# Computational notebook: a minibinder against an SRPBCC family protein

The target is an SRPBCC family protein from Streptomyces.

Target sequence: MSSLIQHYKIECSPEKIWLLLEDGRRYLAAVMGSAPAQISAEWPQTGSTAHHGVTIGPVRSSALTVVRHSLAPRELRMEVRAGSLGTLGLDLDVRPWGDAALVTVQEYPLSPQGLYSFAQSLPLMLLLRGRHRGVLFEAEQSQLTRVQP

Starting minibinder, 75 residues: DEERIQELLMKLVEAMEDDEEEFEELYQELIRLAKKDPDSEERRYVEKVVKAIYAMRSGEDPEKAFFAFYASFLR

Modelled complex:
Amino acid sequence: MSSLIQHYKIECSPEKIWLLLEDGRRYLAAVMGSAPAQISAEWPQTGSTAHHGVTIGPVRSSALTVVRHSLAPRELRMEVRAGSLGTLGLDLDVRPWGDAALVTVQEYPLSPQGLYSFAQSLPLMLLLRGRHRGVLFEAEQSQLTRVQP
Amino acid sequence: DEERIQELLMKLVEAMEDDEEEFEELYQELIRLAKKDPDSEERRYVEKVVKAIYAMRSGEDPEKAFFAFYASFLR
């Protein structure tokens, strides 16, 4: 099983990271480039869904994200169905690391078997990796701003 | 085969921000594998993806590199 895994040490608590994930409209807008048109009231509980777009420059696609597993404040596993941009798994794991958090973001193709479908999803996976890094760094910056009154 | 190429593609992406020498070696190996079967549409597509990833690494705006790749596919 092939997957793209990134680990980030974020200078804020696991609970603060989880609050970011709980704000599904803001989280998905930042990562997917488009705010959800509809999102479950219980987001991000298991079974939650969000109907949203994926916007990358001039490229737009409609998408459905389904939460496959959620265990606050540690685990969030999602399936992102983005049509012509592919279908991928998106898993986040948040663990304490002293006063900080170790955030693991894992992405993997979920499209039908074959090299074409596998390769199709890679550019989206790379862009989402960069967007997650940005979102997590912004959360860290918010923490630093509080320390500097 | 396909599984080998998939493994190398993931390793290429993993090395993208870390090890320049490993990234370059994986890039060259993937290009060689793609060109071993030049009649294969899948191998030609792999070559395009590998070149897009290379462009994303060399400091080019990742969204611009993605758009260039996607536009070339739509033609």
């Amino acid at each position: 099983m092939s997957s793209l895994i990134q680990h980030y040490k974020i200078e804020c608590s696991p609970e603060k990271i989880w609050l970011l994930l709980e704000d599904g409209r803001r989280y998905l807008a930042a990562v997917m480039g488009s705010a959800p048109a509809q999102i479950s009231a219980e987001w991000p509980q298991t079974g939650s869904t969000a109907h949203h777009g994926v916007t990358i420059g001039p490229v737009r696609s409609s998408a459905l994200t389904v939460v496959r597993h959620s265990l606050a404040p540690r685990e969030l596993r999602m399936e992102v169905r983005a049509g012509s941009l592919g279908t991928l798994g998106l898993d986040l794991d948040v663990r304490p690391w002293g006063d900080a958090a170790l955030v693991t973001v894992q992405e993997y193709p979920l499209s039908p078997q074959g090299l074409y479908s596998f390769a199709q999803s890679l550019p989206l996976m790379l862009l989402l990796r960069g967007r997650h890094r940005g979102v997590l760094f912004e959360a860290e910056q918010s923490q630093l701003t509080r320390v500097q009154p | 085969d396909e599984e080998r190429i998939q493994e190398l593609l993931m390793k290429l992406v993993e090395a993208m921000e870390d090890d320049e020498e490993e990234f370059e070696e994986l890039y060259q190996e993937l290009i060689r594998l793609a060109k071993k079967d030049p009649d294969s549409e899948e191998r030609r597509y792999v070559e395009k993806v590998v070149k897009a990833i290379y462009a994303m690494r060399s400091g080019e705006d990742p969204e611009k590199a993605f758009f260039a790749f996607y536009a070339s596919f739509l033609r």

Every structure and every outcome below comes from computation; nothing here has been tested at the bench.

## Methionine in place of Phe69

This design puts methionine in place of Phe69, on the binder's helix 4. Predicted affinity is about level, and the starting design stays the incumbent. Phe69 rests against the target's Pro123, and Met69 does the same. Away from the swap, the binder's Phe66 picks up the target's Leu85, while Glu17 loses its salt bridge with the target's Arg133. Methionine is also large and greasy, which probably explains why it can stand in for the ring.

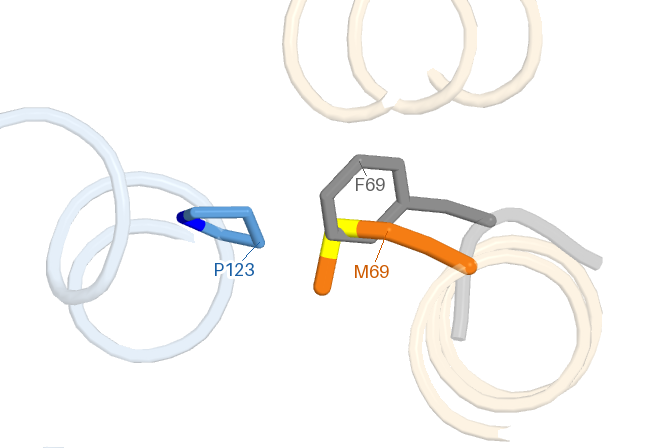
Methionine (orange) in place of Phe69 (gray) on the binder, with the target's Pro123 in blue. Each close-up shows one of several predicted models, with close polar atoms joined by dashes; the text counts only contacts that most of the models share.

## Valine in place of Gln6, leucine in place of Val49, phenylalanine in place of Met56

Three swaps arrive together: valine in place of Gln6 on helix 1, and leucine in place of Val49 and phenylalanine in place of Met56 on helix 3. By the score the design is neither superior nor inferior, so the incumbent stays. Gln6 lies on the target's Phe118; Val6 covers Leu115 as well. Leu49 keeps Val49's contact with Ala119 and adds Leu122 and Pro123. Met56, however, sits against Leu126, and Phe56 finds no lasting partner. Contacts gained at two positions may be offset by the one lost at the third.

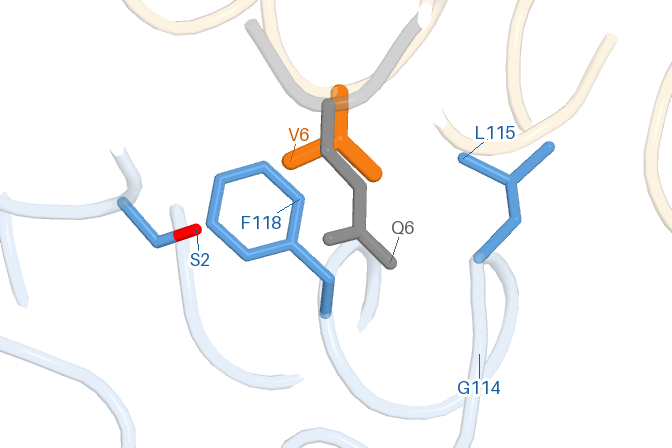
Valine in place of the binder's Gln6, near the target's Leu115 and Phe118.

## Proline in place of Leu9

Here proline replaces Leu9, in the middle of helix 1. Computed binding goes down, and the incumbent is kept. Leu9 nestles against the target's Phe118 and Leu122. With Pro9 the predicted placement of the binder is too uncertain for its contacts to be read. The likely reason lies in the binder itself: proline disrupts helices, and this helix carries much of the contact surface.

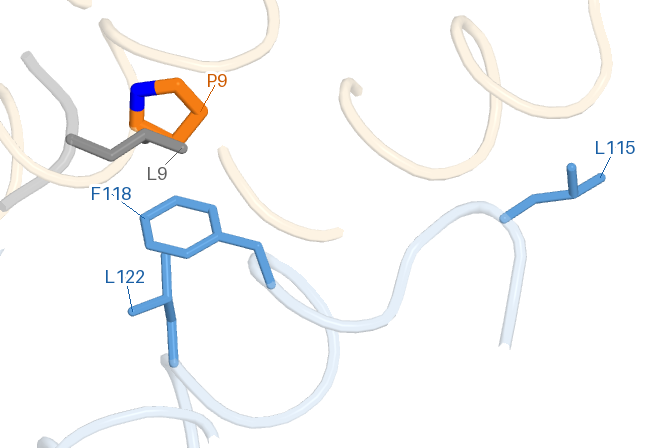
Proline in place of the binder's Leu9, with the target's Leu115, Phe118 and Leu122.

## Tryptophan in place of Gln6

Position 6 on helix 1 changes again, with tryptophan in place of Gln6. The swap is predicted to be harmless but no gain, and the incumbent stands. Where Gln6 meets only the target's Phe118, Trp6 spreads over Ser2, Leu115 and Phe118. Its neighbors pay: Leu9 loses Phe118, and Met10 loses Ser2 and Ser3. On helix 4, Phe66 gains Leu124 and Tyr70 gains a hydrogen bond to Ser84. The bulky ring seems to take over surface that other side chains were already using.

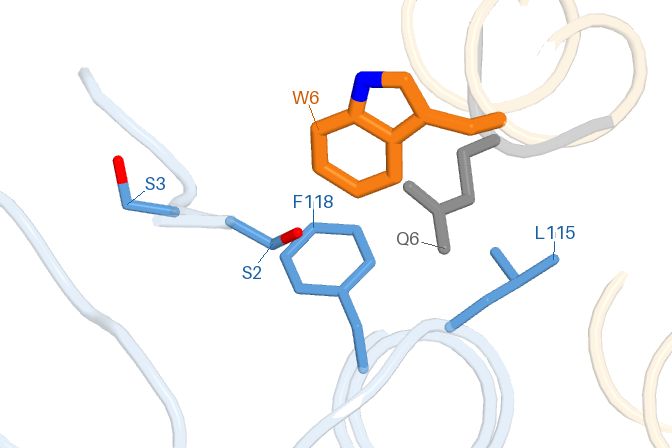
Tryptophan in place of the binder's Gln6, the old binder laid onto the new pose, near the target's Ser2, Ser3, Leu115 and Phe118.

## Tyrosine in place of Leu74

This design carries tyrosine in place of Leu74, near the end of helix 4. Computed binding goes up, and the design becomes the incumbent. Leu74 has no steady contact with the target, and Tyr74 only grazes Ser84. Nearby, Phe66 gains Leu85 and Tyr70 gains a hydrogen bond to Ser84. Both of those gains also appear in designs that score level, so they don't account for the rise. Tyrosine's larger, partly polar side chain may suit this edge better than leucine, but the contacts leave the matter open.

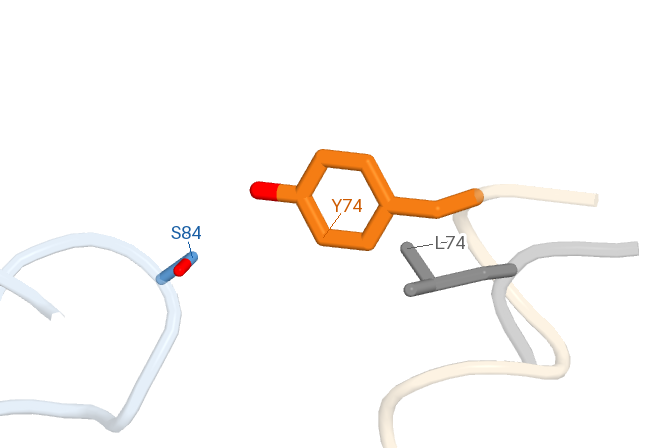
Tyrosine in place of the binder's Leu74, near the target's Ser84.

## Glutamate in place of Gln6, valine in place of Phe66

Two swaps are paired: glutamate in place of Gln6 on helix 1, and valine in place of Phe66 on helix 4. Predicted affinity increases, and the pair is carried forward. Gln6 touches the target's Phe118; Glu6 adds Leu115 and a hydrogen bond to Ser2. Val66 keeps Phe66's contacts with Ile56, Pro123 and Leu127 but gives up Val59 and Leu85. Tyr70 now reaches Ile56 and hydrogen-bonds to the backbone of Gln120. The smaller valine may leave Tyr70 more room, though nothing here separates the two swaps.

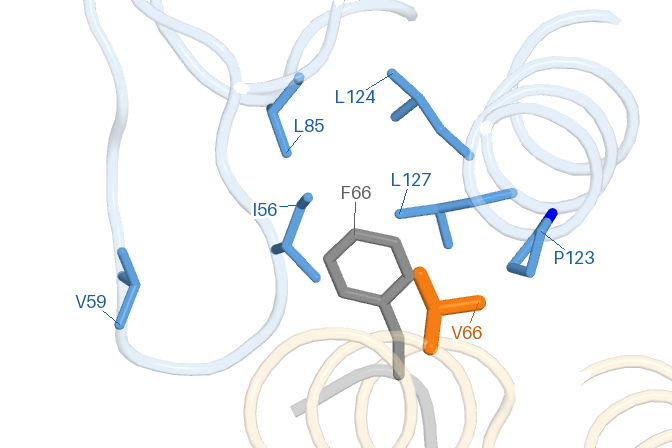
Valine in place of the binder's Phe66, among the target's Ile56, Val59, Leu85, Pro123 and Leu127.

## Methionine in place of Leu9, aspartate in place of Glu63, alanine in place of Val66

Methionine replaces Leu9 on helix 1, while on helix 4 aspartate replaces Glu63 and alanine replaces Val66. The trio is inferior by the score, and the incumbent holds. Met9 keeps the target's Phe118 and Leu122 and adds Ala119. Asp63 retains all that Glu63 has: a salt bridge with Arg131, a hydrogen bond to the backbone of Gly57, and packing on Leu127. Ala66 is the visible loss, scarcely reaching Ile56, Pro123 and Leu127. Its small side chain probably fills too little of that greasy pocket, but the blame can't be assigned for certain.

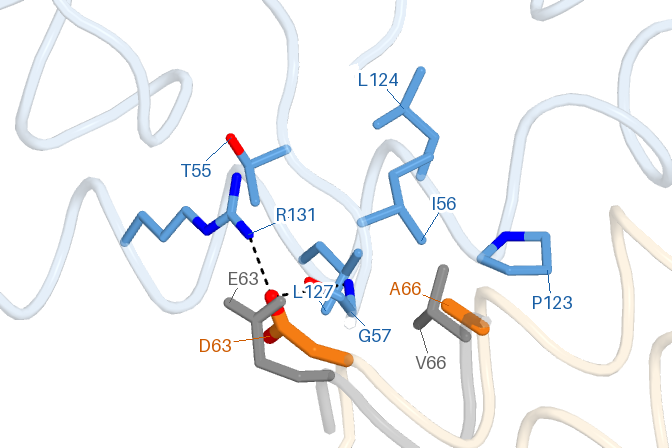
Aspartate in place of the binder's Glu63 and alanine in place of Val66, near the target's Ile56, Gly57, Leu127 and Arg131.

## Tyrosine in place of Ile5, proline in place of Glu6, alanine in place of Val66

On helix 1, tyrosine replaces Ile5 and proline replaces Glu6; on helix 4, alanine again replaces Val66. Computed binding goes down, and the incumbent remains. Tyr5 still covers the target's Leu115, as Ile5 does. Pro6 keeps Leu115 and Phe118 but loses the hydrogen bond to Ser2, as expected of a side chain with no polar group. Ala66 makes only faint contact with Ile56 and Leu127. Glu17 also loses its salt bridge with Arg133. The drop belongs to the trio, not to any one member.

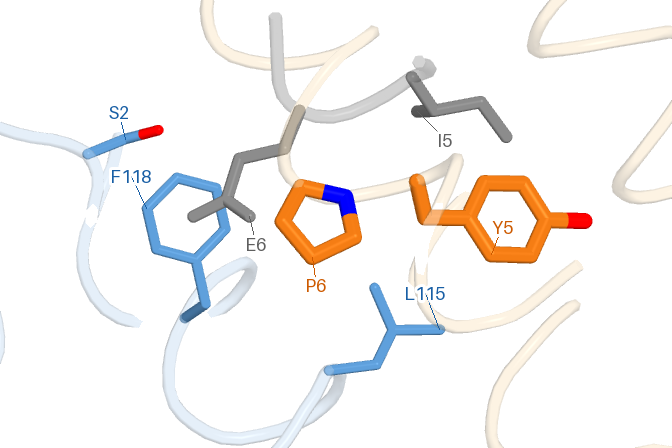
Proline in place of the binder's Glu6 and tyrosine in place of Ile5, near the target's Ser2, Leu115 and Phe118.

## Threonine in place of Met10, alanine in place of Asp18, isoleucine in place of Tyr45

Threonine replaces Met10 on helix 1, alanine replaces Asp18 in the loop that follows, and isoleucine replaces Tyr45 on helix 3. By the score this design is superior, and it becomes the incumbent. Met10 lies on the target's Ser2 and Phe118, which Thr10 only brushes. Position 18 has no steady contact before or after. Ile45 gives up Tyr45's hydrogen bond to Tyr116 and its packing on Gln120, but keeps Tyr116 and adds Ala119. A compact, greasy side chain plausibly suits that spot, although the three swaps can't be told apart.

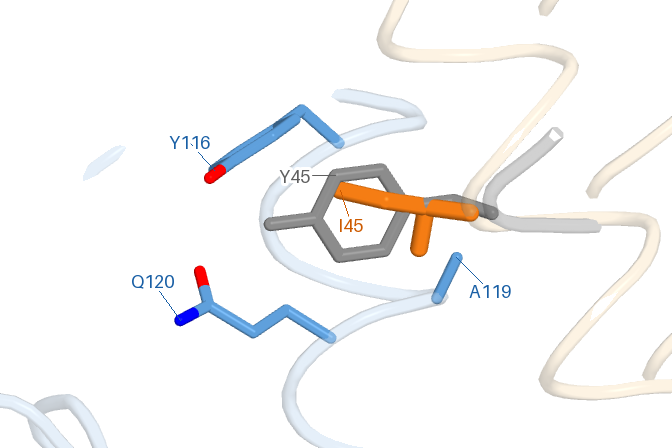
Isoleucine in place of the binder's Tyr45, near the target's Tyr116, Ala119 and Gln120.

## Asparagine in place of Glu14, aspartate in place of Glu63

Asparagine replaces Glu14 on helix 1, and aspartate replaces Glu63 on helix 4. Predicted affinity barely moves, and the incumbent stays. Neither Glu14 nor Asn14 has a steady target contact. Asp63 preserves the salt bridge with the target's Arg131 and the hydrogen bond to the backbone of Gly57, trading packing on Leu127 for packing on Gly57. Aspartate carries the same negative charge as glutamate, which probably keeps the bond to Arg131 in place.

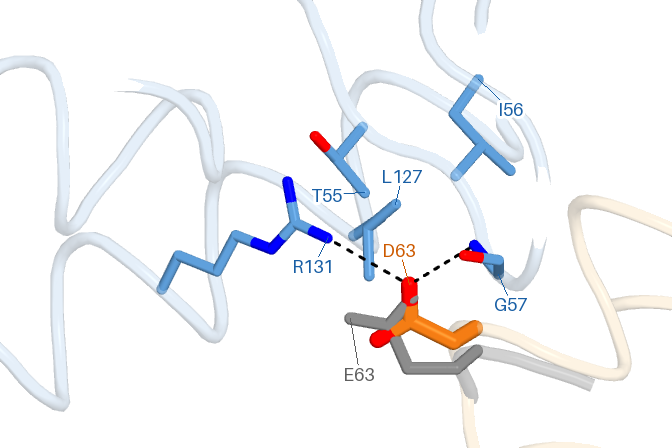
Aspartate in place of the binder's Glu63, near the target's Gly57, Leu127 and Arg131.

## Asparagine in place of Glu14

Now asparagine replaces Glu14 alone. The swap is predicted to be harmful, and the incumbent is kept. Glu14 has no steady contact, whereas Asn14 hydrogen-bonds to the backbone of the target's Ser3 and Ile5. Meanwhile, Leu9 loses Phe118 and Leu122, and Val13 loses Leu126. The new polar contacts probably don't repay the lost greasy ones. Why the same swap scores level beside Asp63 is not clear from the contacts.

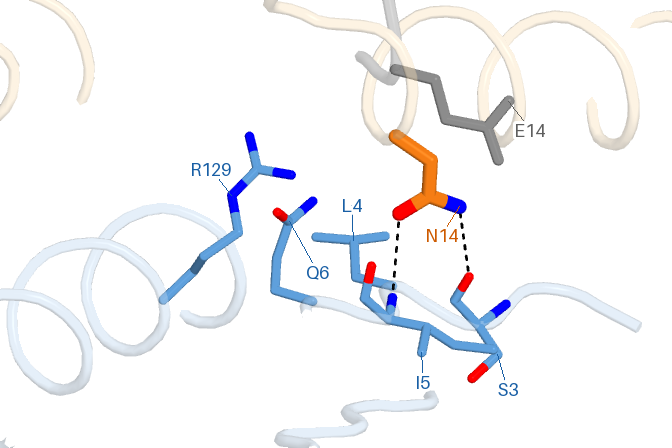
Asparagine in place of the binder's Glu14, near the target's Ser3, Ile5 and Arg129.

## Phenylalanine in place of Ile45, leucine in place of Phe67

Phenylalanine replaces Ile45 on helix 3, and leucine replaces Phe67 on helix 4. Computed binding goes down by a wide margin, and the incumbent is untouched. Phe45 keeps the target's Ala119 and gains Gln120 but loses Tyr116. Leu67 holds Pro58 and Val59 and adds Ile56. On helix 1, Glu6 loses its contacts with both Leu115 and Phe118. The local contacts look too healthy to explain so large a fall, and the pair alone can't divide the blame.

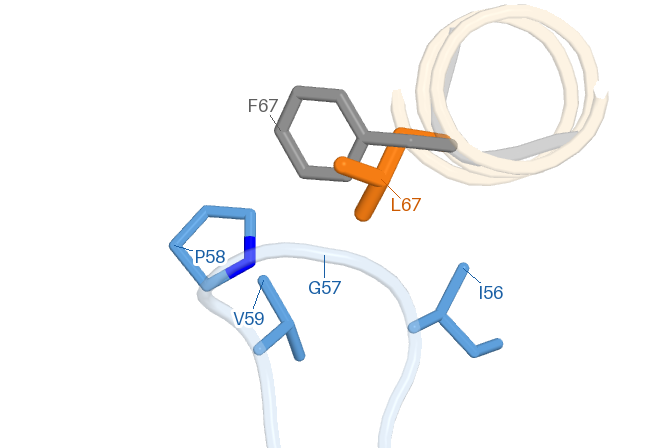
Leucine in place of the binder's Phe67, near the target's Ile56, Pro58 and Val59.

## Aspartate in place of Glu2, leucine in place of Ile45, glycine in place of Glu63

Aspartate replaces Glu2 on helix 1, leucine replaces Ile45 on helix 3, and glycine replaces Glu63 on helix 4. The trio is predicted to be harmless, and the incumbent stays. Asp2 remains on the target's Leu115. Leu45 keeps Tyr116 and Ala119 and adds Gln120. Gly63, with no side chain to offer, loses the salt bridge with Arg131 and the hydrogen bond to Gly57. That loss may be balanced by gains elsewhere, such as Phe67 on Ile56.

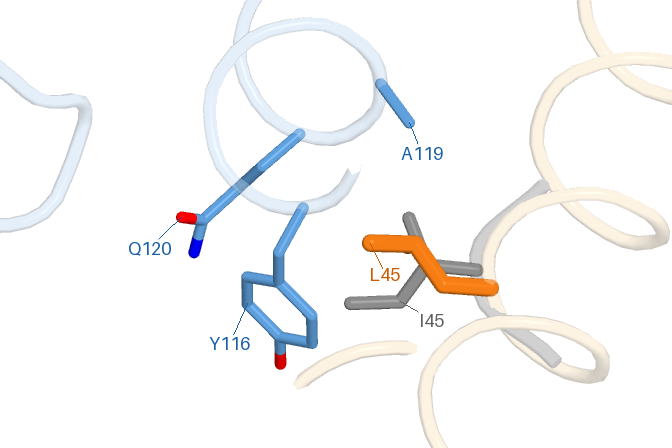
Leucine in place of the binder's Ile45, near the target's Tyr116, Ala119 and Gln120.

## Leucine in place of Phe67

Leucine replaces Phe67 by itself. Predicted affinity decreases, and the incumbent holds. Leu67 keeps Phe67's contacts with the target's Pro58 and Val59 and even adds Ile56. What it lacks is the flat aromatic ring, which often pairs well with proline, and that may be the cost. On helix 1, Ile5 and Glu6 also lose Leu115.

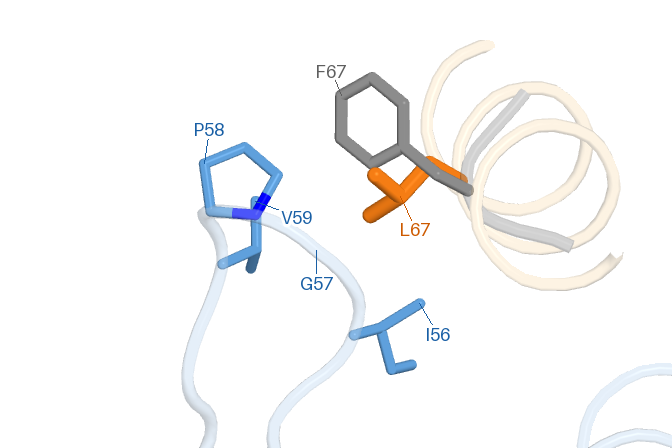
Leucine in place of the binder's Phe67, shown alone, near the target's Ile56, Pro58 and Val59.

## Valine in place of Leu9, alanine in place of Glu17

Valine replaces Leu9 on helix 1, and alanine replaces Glu17 in the loop after it. The pair is inferior by the score, and the incumbent stays. Val9 still meets the target's Phe118 but no longer Leu122, as its shorter side chain would suggest. Ala17 has no charge to offer Arg129, so Glu17's salt bridge goes. Either loss could matter.

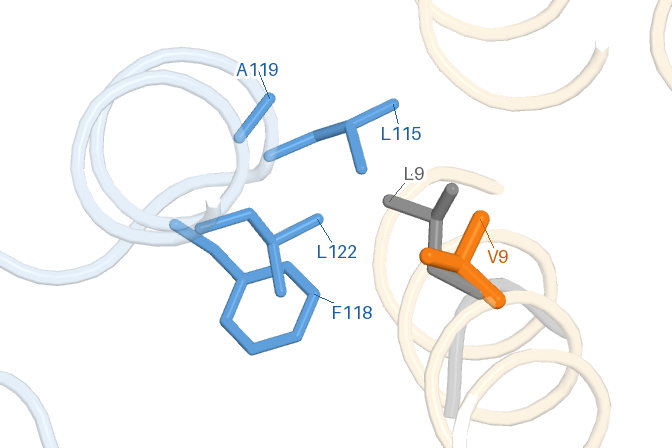
Valine in place of the binder's Leu9, near the target's Phe118 and Leu122.

## Arginine in place of Lys11

Arginine replaces Lys11 on helix 1. Computed binding is essentially unchanged, and the incumbent stays. Neither side chain has a steady target contact, and both are positively charged, so a level result is unsurprising.

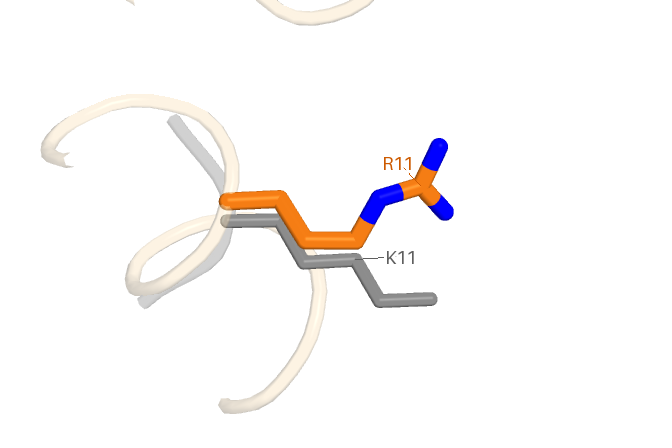
Arginine in place of the binder's Lys11, with no target residue close enough to be drawn.

## The overall best

The best design combines Glu6, Thr10, Ala18, Ile45, Val66 and Tyr74, and its predicted affinity is far above the starting design's.

Final sequence: DEERIEELLTKLVEAMEADEEEFEELYQELIRLAKKDPDSEERRIVEKVVKAIYAMRSGEDPEKAVFAFYASFYR

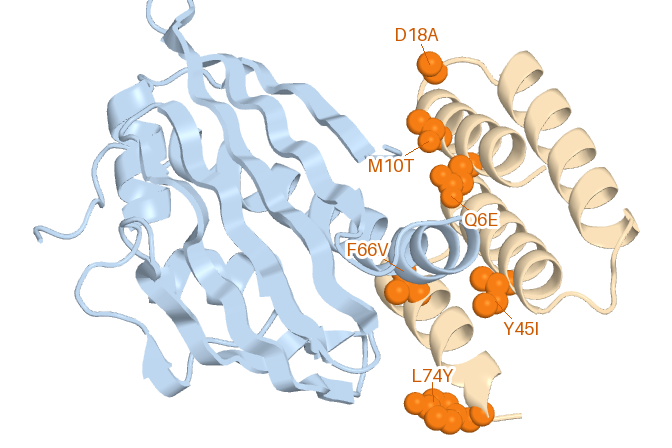
The whole final complex, target pale blue and binder pale orange, with the side chains that differ from the start as orange spheres.

## What this target wants from a binder

The predictions favor a greasy face across helices 1 and 3. Ile5, Leu9, Val13, Val46, Val49 and Ile53 cover the target's Leu115, Phe118, Ala119, Leu122 and Leu126. Leucine is the safest choice at position 9: proline there is harmful, and valine and methionine appear only in losing combinations. Position 45 seems to favor isoleucine or leucine over phenylalanine, and position 6 tolerates many side chains, with glutamate in the best design.

On helix 4, the predictions favor phenylalanine at 67, against Pro58. Valine at 66 looks better than alanine, though alanine was never tested alone. Tyrosine helps at 74, for reasons the contacts don't settle. An acid at 63 can pair with Arg131, but the level result with glycine suggests it isn't essential; Glu17's pairing with the target's arginines is similarly uncertain.

What to avoid, by these predictions, is proline within helix 1, leucine at 67, and new polar contacts bought by loosening the greasy core, as with asparagine at 14.